# Side-chain swaps in a nanobody modelled against ribosomal protein uL23

The starting design is a 126-residue nanobody that lays CDR3 along a strand of its target, large ribosomal subunit protein uL23 from *Sulfolobus acidocaldarius*. All structures and binding outcomes here are computational estimates, and none has been measured.

Target sequence: MIIKEFLATEKAVKLIESQNTLTIIVNRNTTKKDIKNEVEKLFSVKVEKINTLITPKGEKKAYVKLKQEYKASDVAHKLGML

Starting design: EVQLVESGGGLVQPGGSLRLSCAASGFSLAGNNRIHWVRRAPGKGEELVARIIMANLSTYYADSVKGRFTISADISKNTAYLQMNSLRVEDTAVYYCARYLRIPLPGGGFILEIHWGQGTLVTVSS

Computed backbone of the complex, before any changes:
Amino acid sequence: MIIKEFLATEKAVKLIESQNTLTIIVNRNTTKKDIKNEVEKLFSVKVEKINTLITPKGEKKAYVKLKQEYKASDVAHKLGML
Amino acid sequence: EVQLVESGGGLVQPGGSLRLSCAASGFSLAGNNRIHWVRRAPGKGEELVARIIMANLSTYYADSVKGRFTISADISKNTAYLQMNSLRVEDTAVYYCARYLRIPLPGGGFILEIHWGQGTLVTVSS
């Protein structure tokens, strides 16, 4: 399992609702391909794009936008986030 | 130290039943936890099967298992369960228990931090 955390900060929740985007934390060496494959399989969705950055703590934050056919809010519900 | 230990896997014929256990230690299941059952079939990624929100006992099931699987918990034993009935060959997988811990943040919002068990093998075969 490559996903360490799902974020539900005010900004992260806004991204779910307004940009169809999940915010996650993974290990620094995790690739965008790894993230795409994991998210798609775990939630039965398709990913449109992934943007990443390295946090000051050395972890990788990923913004995972789902294709329009899928709702990030539904994934959040499955996780018990919303 | 937080640990999750799955048990109850094994070999079963199609149509049979198994009950998986997820024994928690180092934390109480009560409160801010969500317990997920996730499975990985050979050569495949992970699929979310079921989850329970411990604060209100709200459940979720994947469509592939609805009506056949039941997630539950016994707080007095600090253990979550997955009752699997009417098993099919396609249910063959390693089943993992995962803790999703809700951690509130200063200034509002929260994170879900994830802790995994080691898995238990379920094989459905004649």
């Amino acid at each position: 399992m490559i996903i360490k955390e799902f974020l539900a900060t005010e900004k992260a929740v806004k991204l779910i609702e307004s940009q169809n985007t999940l915010t996650i934390i993974v290990n620094r060496n995790t690739t965008k391909k790894d993230i795409k494959n994991e998210v798609e399989k775990l939630f039965s969705v398709k990913v449109e794009k992934i943007n990443t950055l390295i946090t000051p703590k050395g972890e990788k934050k990923a913004y995972v936008k789902l294709k329009q056919e899928y709702k990030a809010s539904d994934v959040a519900h499955k996780l018990g986030m919303l | 130290e937080v640990q999750l230990v799955e048990s109850g896997g094994g070999l079963v014929q199609p149509g049979g039943s198994l009950r998986l256990s997820c024994a928690a230690s180092g934390f109480s299941l009560a409160g801010n936890n969500r317990i997920h059952w996730v499975r990985r079939a050979p050569g495949k990624g992970e699929e979310l099967v079921a989850r329970i929100i411990m604060a209100n006992l709200s459940t979720y099931y994947a469509d592939s298992v609805k009506g056949r699987f039941t997630i539950s918990a016994d707080i007095s034993k600090n253990t979550a369960y997955l009752q699997m009935n009417s098993l099919r060959v396609e249910d063959t997988a390693v089943y993992y228990c995962a803790r999703y811990l809700r951690i509130p943040l200063p200034g509002g919002g929260f994170i879900l931090e994830i802790h995994w068990g080691q898995g238990t093998l379920v094989t459905v075969s004649s």

Numbering is sequential along each chain rather than by an antibody scheme, and residues belong to the binder unless labelled as the target's.

In CDR3, F110, L112 and I114 form backbone hydrogen bonds with target A8, F6 and K4, respectively. R34, H36 and R51 hydrogen-bond to the backbone of target H77 through G80. Framework residues E46 and L48 pair with the backbone of target L42, and W116 rests on target M1. Each mutant is made from the best design so far, called the template, and compared with it.

## L105G, F110Y, I111P and E113P

Predicted affinity decreases sharply, and no reliable pose emerges. In the template, I111 lies against target L7 and E113 sits near target E5. Two prolines could distort this paired stretch of CDR3, although none of the four swaps is isolated.

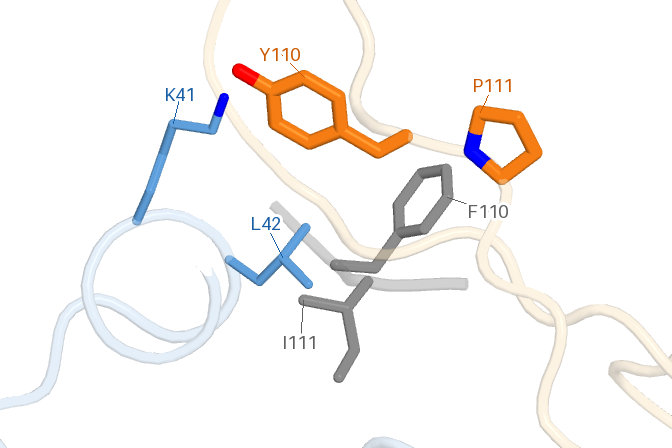
F110Y and I111P with target K41 and L42, the template overlaid on the new pose (old side chains gray, new ones orange, target residues blue). These views use one predicted model apiece and draw its polar contacts as dashes; the discussion ignores those that don't recur across predictions.

## R51V, I53W, F110M and L112S

This mutant is far inferior by the score and cannot be placed with confidence. Valine cannot reproduce the hydrogen bonds from R51 to target H77 and K78, and serine offers target M81 less nonpolar surface than L112. Either loss may contribute, as may tryptophan's bulk beside target G80.

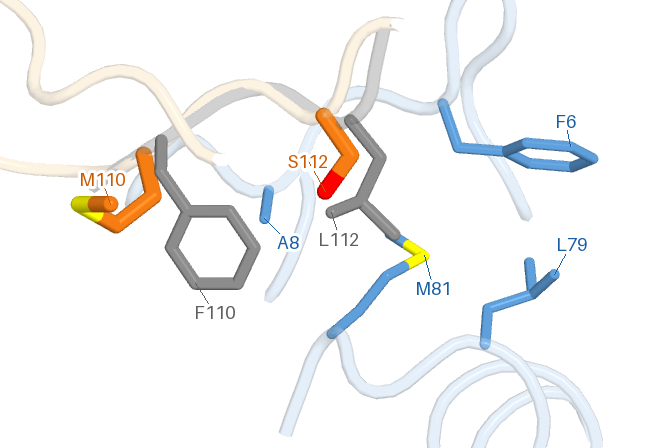
F110M and L112S with target F6, A8, L79 and M81.

## P106G, F110Y and E113Q

These swaps are predicted to be neutral, and the template stands. Y110 adds hydrogen bonds to the backbone of target T9 and M81, while Q113 replaces a like-charge approach to target E5 with packing. Position 106 has no stable contact in either form. R51 loses its packing against target K78, which may offset the gains.

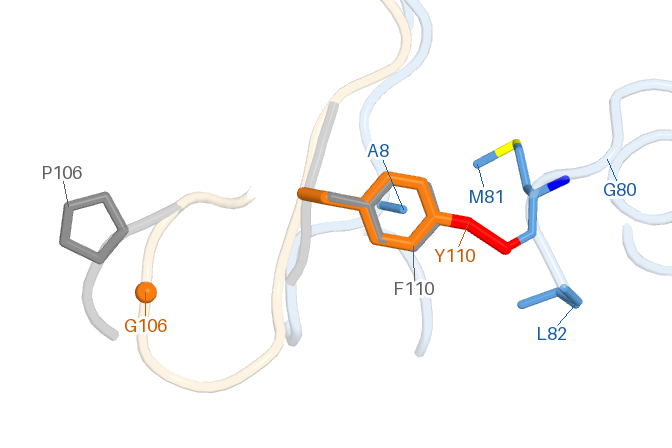
F110Y and P106G with target A8, G80, M81 and L82.

## R102K, F110Y and E113Q

Predicted affinity increases slightly, and this mutant becomes the template. Y110 keeps the ring's contacts with target A8 and M81 and adds a hydrogen bond to the latter's backbone. Uncharged Q113 settles against target E5, plausibly relieving repulsion. Position 102 has no lasting contact before or after, and the credit cannot be divided.

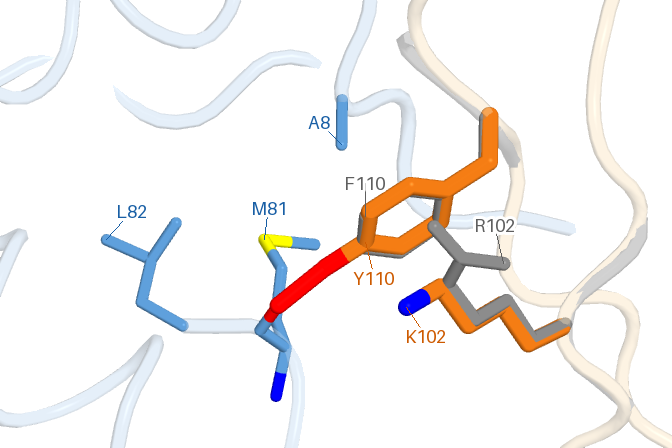
F110Y and R102K with target A8, M81 and L82.

## M54L, Y110F, I111A and I114V

By the score, this mutant is equivalent to the template, which is retained. F110 keeps only its backbone bond to target A8, A111 merely grazes the strand, and V114 loses packing against target I3 and F6. Position 54 stays out of contact, while R51 gains packing against target L79. The contacts do not explain why these losses are tolerated.

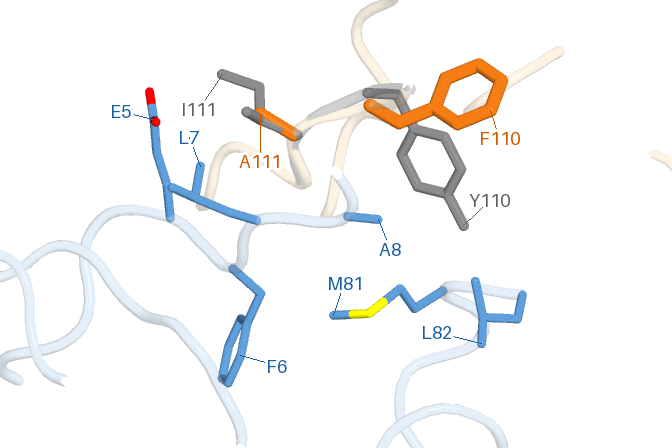
Y110F and I111A with target E5 through A8, M81 and L82.

## Y110S, I111D, Q113Y and I114W

The combination is predicted to be strongly deleterious, leaving no dependable pose. Serine removes the ring that covers target A8 and M81, and aspartate brings negative charge near target E5. Tryptophan may also be too large for the space I114 occupies among target I3, K4 and F6.

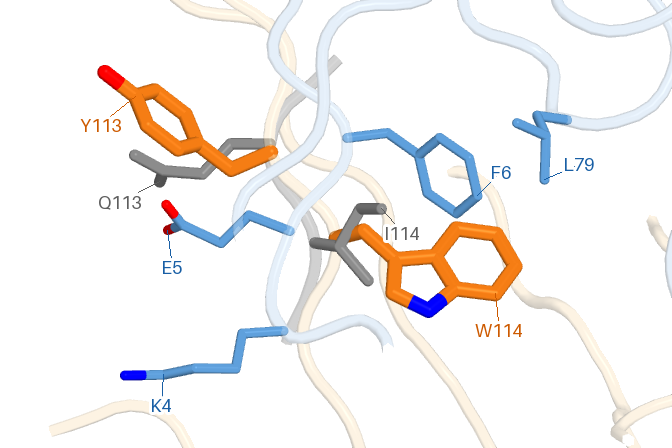
I114W and Q113Y with target K4, E5, F6 and L79, the template overlaid on the new pose.

## Y110F, Q113S and I114V

Predicted affinity decreases. F110 lacks the hydrogen bond to target M81, S113 only brushes target E5, and V114 no longer reaches target I3. R34 also loses packing against target G80. The strand pairing survives, so the cost may be a sum of small side-chain losses.

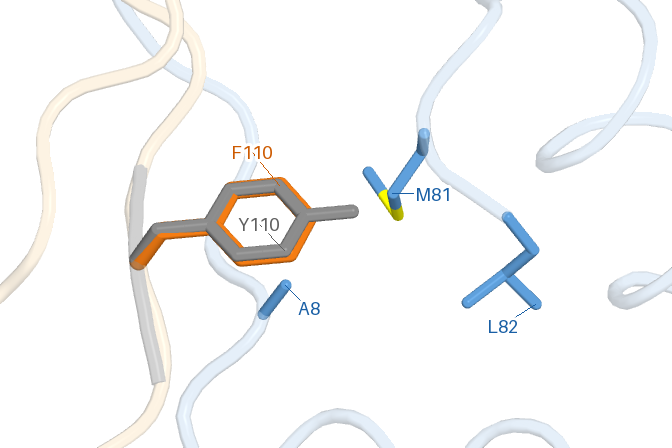
Y110F with target A8, M81 and L82.

## R51Y, Y110V and L112I

The score ranks this mutant as inferior. Y51 loses arginine's hydrogen bonds to target H77 and K78, and V110 gives up target M81, although I112 adds packing against target F6. Backbone bonds from E46 and L48 to target L42 vanish, as does the bond from H36 to target L79. New contacts elsewhere apparently do not compensate.

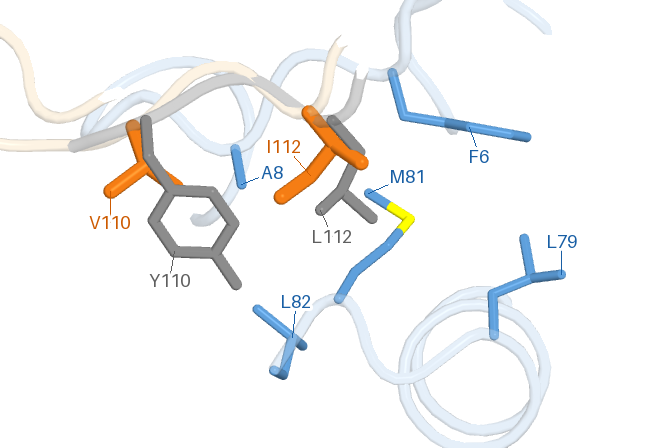
Y110V and L112I with target F6, A8, L79, M81 and L82.

## I53V

This swap is predicted to be slightly beneficial and enters the template. I53 presses against target G80, whereas the shorter valine scarcely meets it. Reduced contact does not itself explain a gain, but the target backbone may be less crowded.

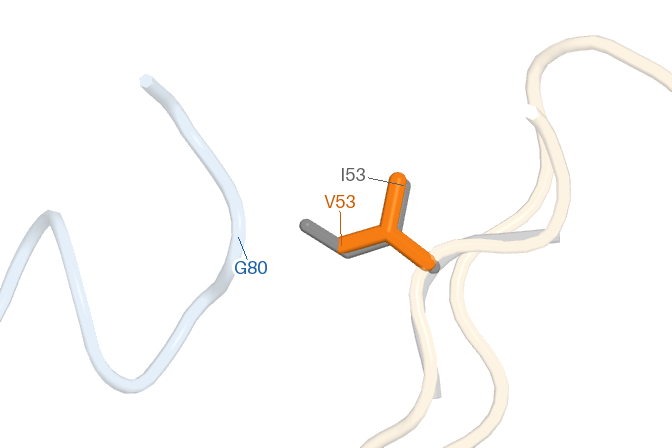
I53V with target G80.

## V53T, L105G and Q113P

A large decrease in predicted affinity accompanies a change of pose. T53 and G105 lose faint contacts with target G80 and T9, respectively, and P113 lies against target K4. Proline between the paired residues L112 and I114 is a plausible cause, though it is not tested alone here.

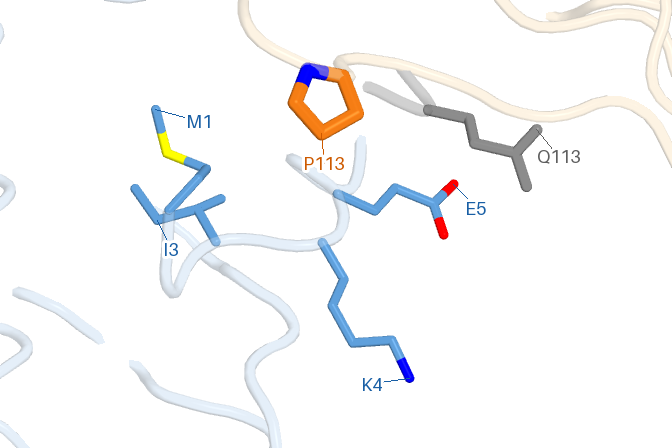
Q113P with target M1, I3, K4 and E5.

## V53I, Y110F and I111T

Together these swaps are predicted to be deleterious. I53 returns to target G80, undoing a slightly favorable swap. F110 gains a backbone bond to target T9 but loses the hydrogen bond to target M81, and T111 keeps contact with target L7 but not E5. Any of the three could contribute.

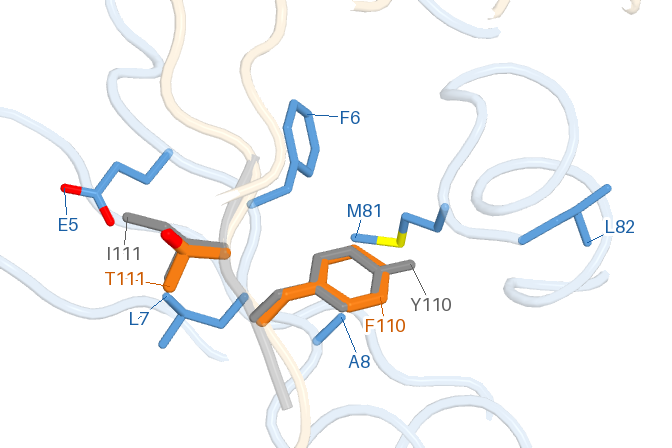
Y110F and I111T with target E5 through A8, M81 and L82.

## G109M

This single swap greatly decreases predicted affinity and leaves the pose uncertain. G109 lightly touches target A8 and T9, just before the paired stretch of CDR3. Glycine's small size or backbone freedom probably helps the loop enter that stretch.

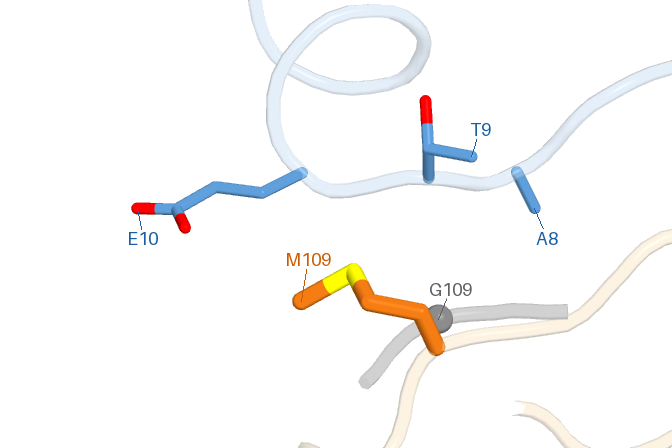
G109M with target A8, T9 and E10.

## A30S, N33D, P104G and I111S

The mutant is superior by the score, and all four swaps join the template. S111 trades isoleucine's packing against target E5 and L7 for a hydrogen bond to target E5, whose carboxylate suits a hydroxyl donor. The other three positions have no persistent target contact before or after. They could still affect loop shape, so the gain belongs to the set.

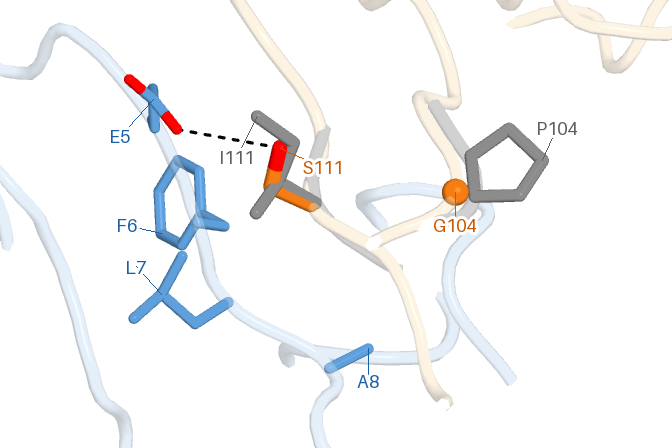
I111S and P104G with target E5, F6, L7 and A8.

## S30G, R34L, Y110D and S111V

Predicted affinity decreases with this set. L34 and V111 replace hydrogen bonds to target G80 and E5, respectively, with nonpolar contacts. D110 still pairs with the strand but no longer covers target A8 or reaches target M81. Position 30 stays out of contact, so the lost bonds and ring are the likelier causes.

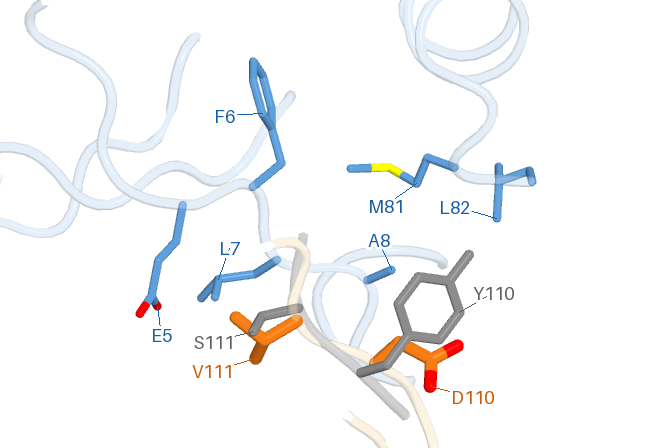
Y110D and S111V with target E5 through A8, M81 and L82.

## R34Q, Y110F and S111T

These milder swaps are predicted to be deleterious. Q34 bonds to the backbone of target L79 and G80, but H36 loses its bond to target L79, and L48 loses packing against target F43 and K78. F110 drops the bond to target M81. T111 rests on target L7 instead of bonding to target E5, suggesting that a hydroxyl alone does not reproduce serine's fit.

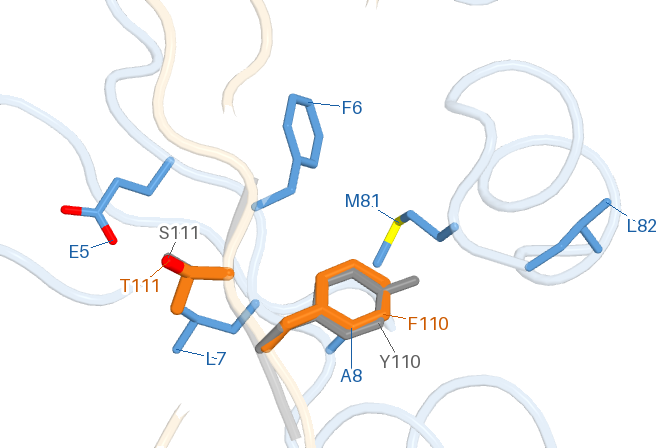
Y110F and S111T with target E5 through A8, M81 and L82.

## S111E, L112E and I114Y

By the score this mutant is far inferior, and its placement is unreliable. E111 would confront target E5 with a like charge, while E112 puts a carboxylate where leucine meets the nonpolar target M81. Tyrosine at 114 may also crowd target I3, K4 and F6.

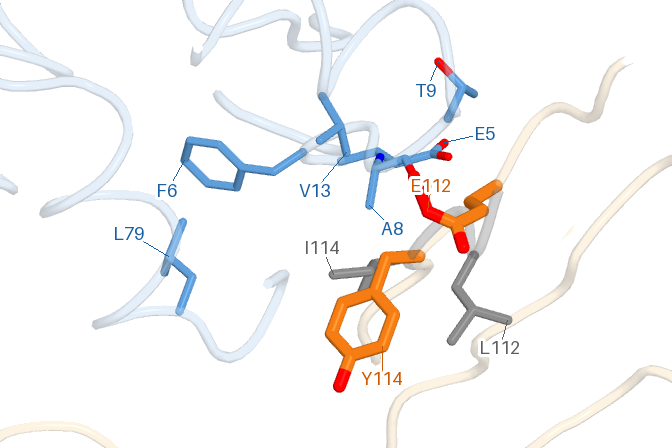
L112E and I114Y with target E5, F6, A8, T9, V13 and L79, the template overlaid on the new pose.

## R51G, L112I and I114V

Predicted affinity decreases steeply. Glycine removes all of R51's contacts along target H77 through G80, H36 releases target L79, and R34 shifts its bond from target G80 to K78. I112 exchanges packing against target M81 for target F6, and V114 loses target I3. Strand pairing persists, which suggests that the disturbed hold on the target's C-terminal segment is costly.

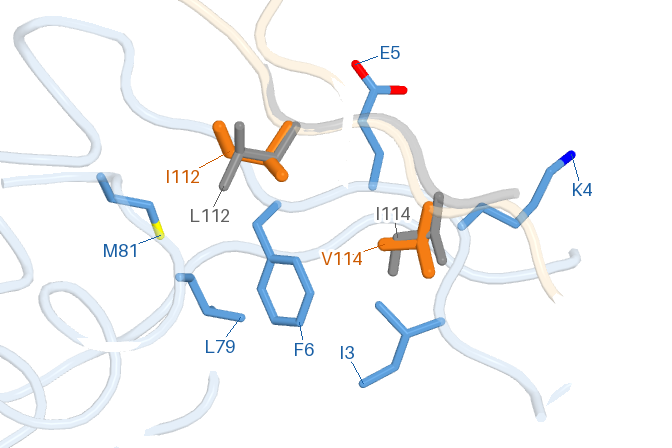
I114V and L112I with target I3 through F6, L79 and M81.

## R51E, Y100F, G109M and L112Y

This set is predicted to be highly deleterious. E51 loses the bonds to target H77 and K78, as expected for a carboxylate that cannot donate to backbone carbonyls. F100 loses target F6, and H36 again releases target L79. M109 now lies along target A8 through E10 and Y112 along target L79 through M81, but these added contacts do not rescue the mutant.

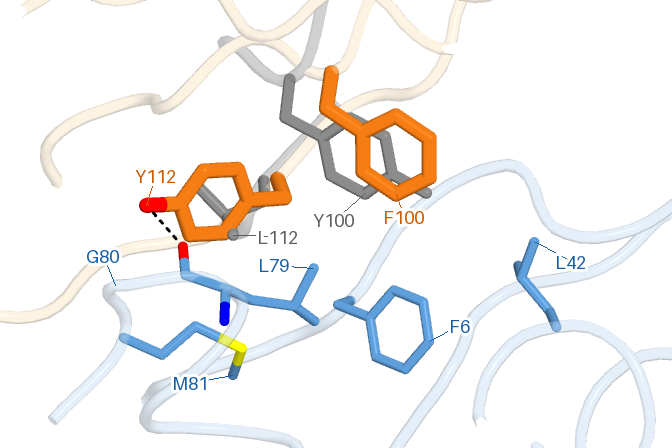
L112Y and Y100F with target F6, L42, L79, G80 and M81.

## S111P

This swap alone makes the design far inferior by the score. P111 loses the hydrogen bond to target E5 and only skims the strand, while neighboring Y110 loses both its bond and its packing with target M81. Isoleucine also lacks the bond to target E5 yet serves in earlier templates, so proline's backbone constraint probably adds to the cost.

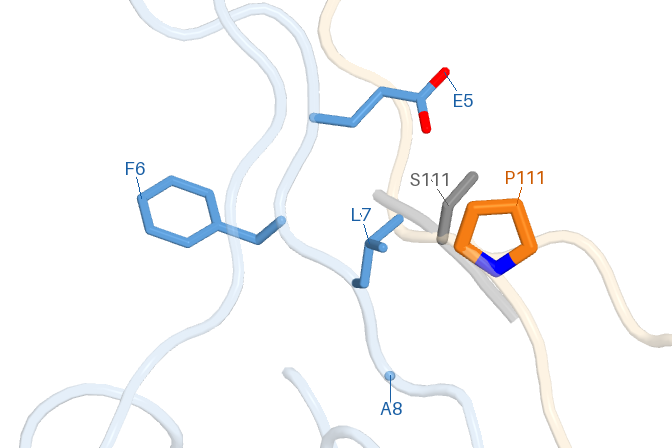
S111P with target E5, F6, L7 and A8.

## The final design and what the target favors

The best design carries A30S, N33D, I53V, R102K, P104G, F110Y, I111S and E113Q. It is far superior to the start by the score, and its interface is predicted with confidence.

Final design: EVQLVESGGGLVQPGGSLRLSCAASGFSLSGNDRIHWVRRAPGKGEELVARIVMANLSTYYADSVKGRFTISADISKNTAYLQMNSLRVEDTAVYYCARYLKIGLPGGGYSLQIHWGQGTLVTVSS

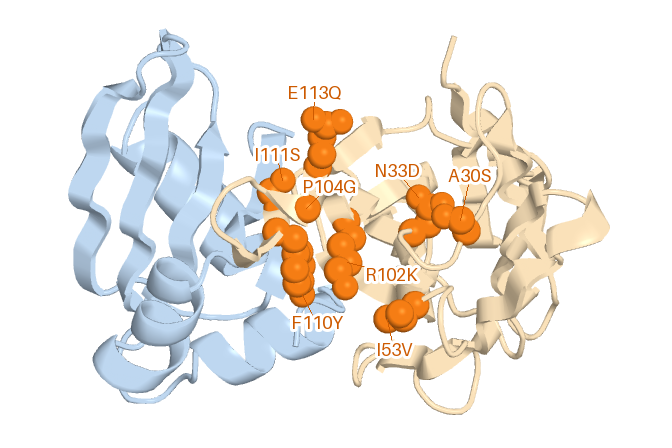
The final complex, with the target pale blue, the binder pale orange and side chains that differ from the start as orange spheres.

The predictions favor a CDR3 strand paired with target K4, F6 and A8 and entered through glycine at 109. Tyrosine at 110 both covers and hydrogen-bonds to target M81, while leucine at 112 and isoleucine at 114 supply medium-sized nonpolar surfaces. Beside target E5, the favored residues are neutral and polar: serine at 111 and glutamine at 113. Most of these preferences are inferred from combined swaps.

Along target H77 through G80, the predictions favor hydrogen-bond donors at 34, 36 and 51, with a slight preference for valine over isoleucine at 53. Y100 bridges target F6 and L79. Framework residues V38, E46, L48, Y96 and W116 cover the patch around target M1 and L42, although none is varied.

The predictions most clearly disfavor methionine at 109 and proline at 111, each tested alone. Combined swaps also argue against proline at 113, acidic residues at 110 through 112, large aromatics at 114 and the loss of R51.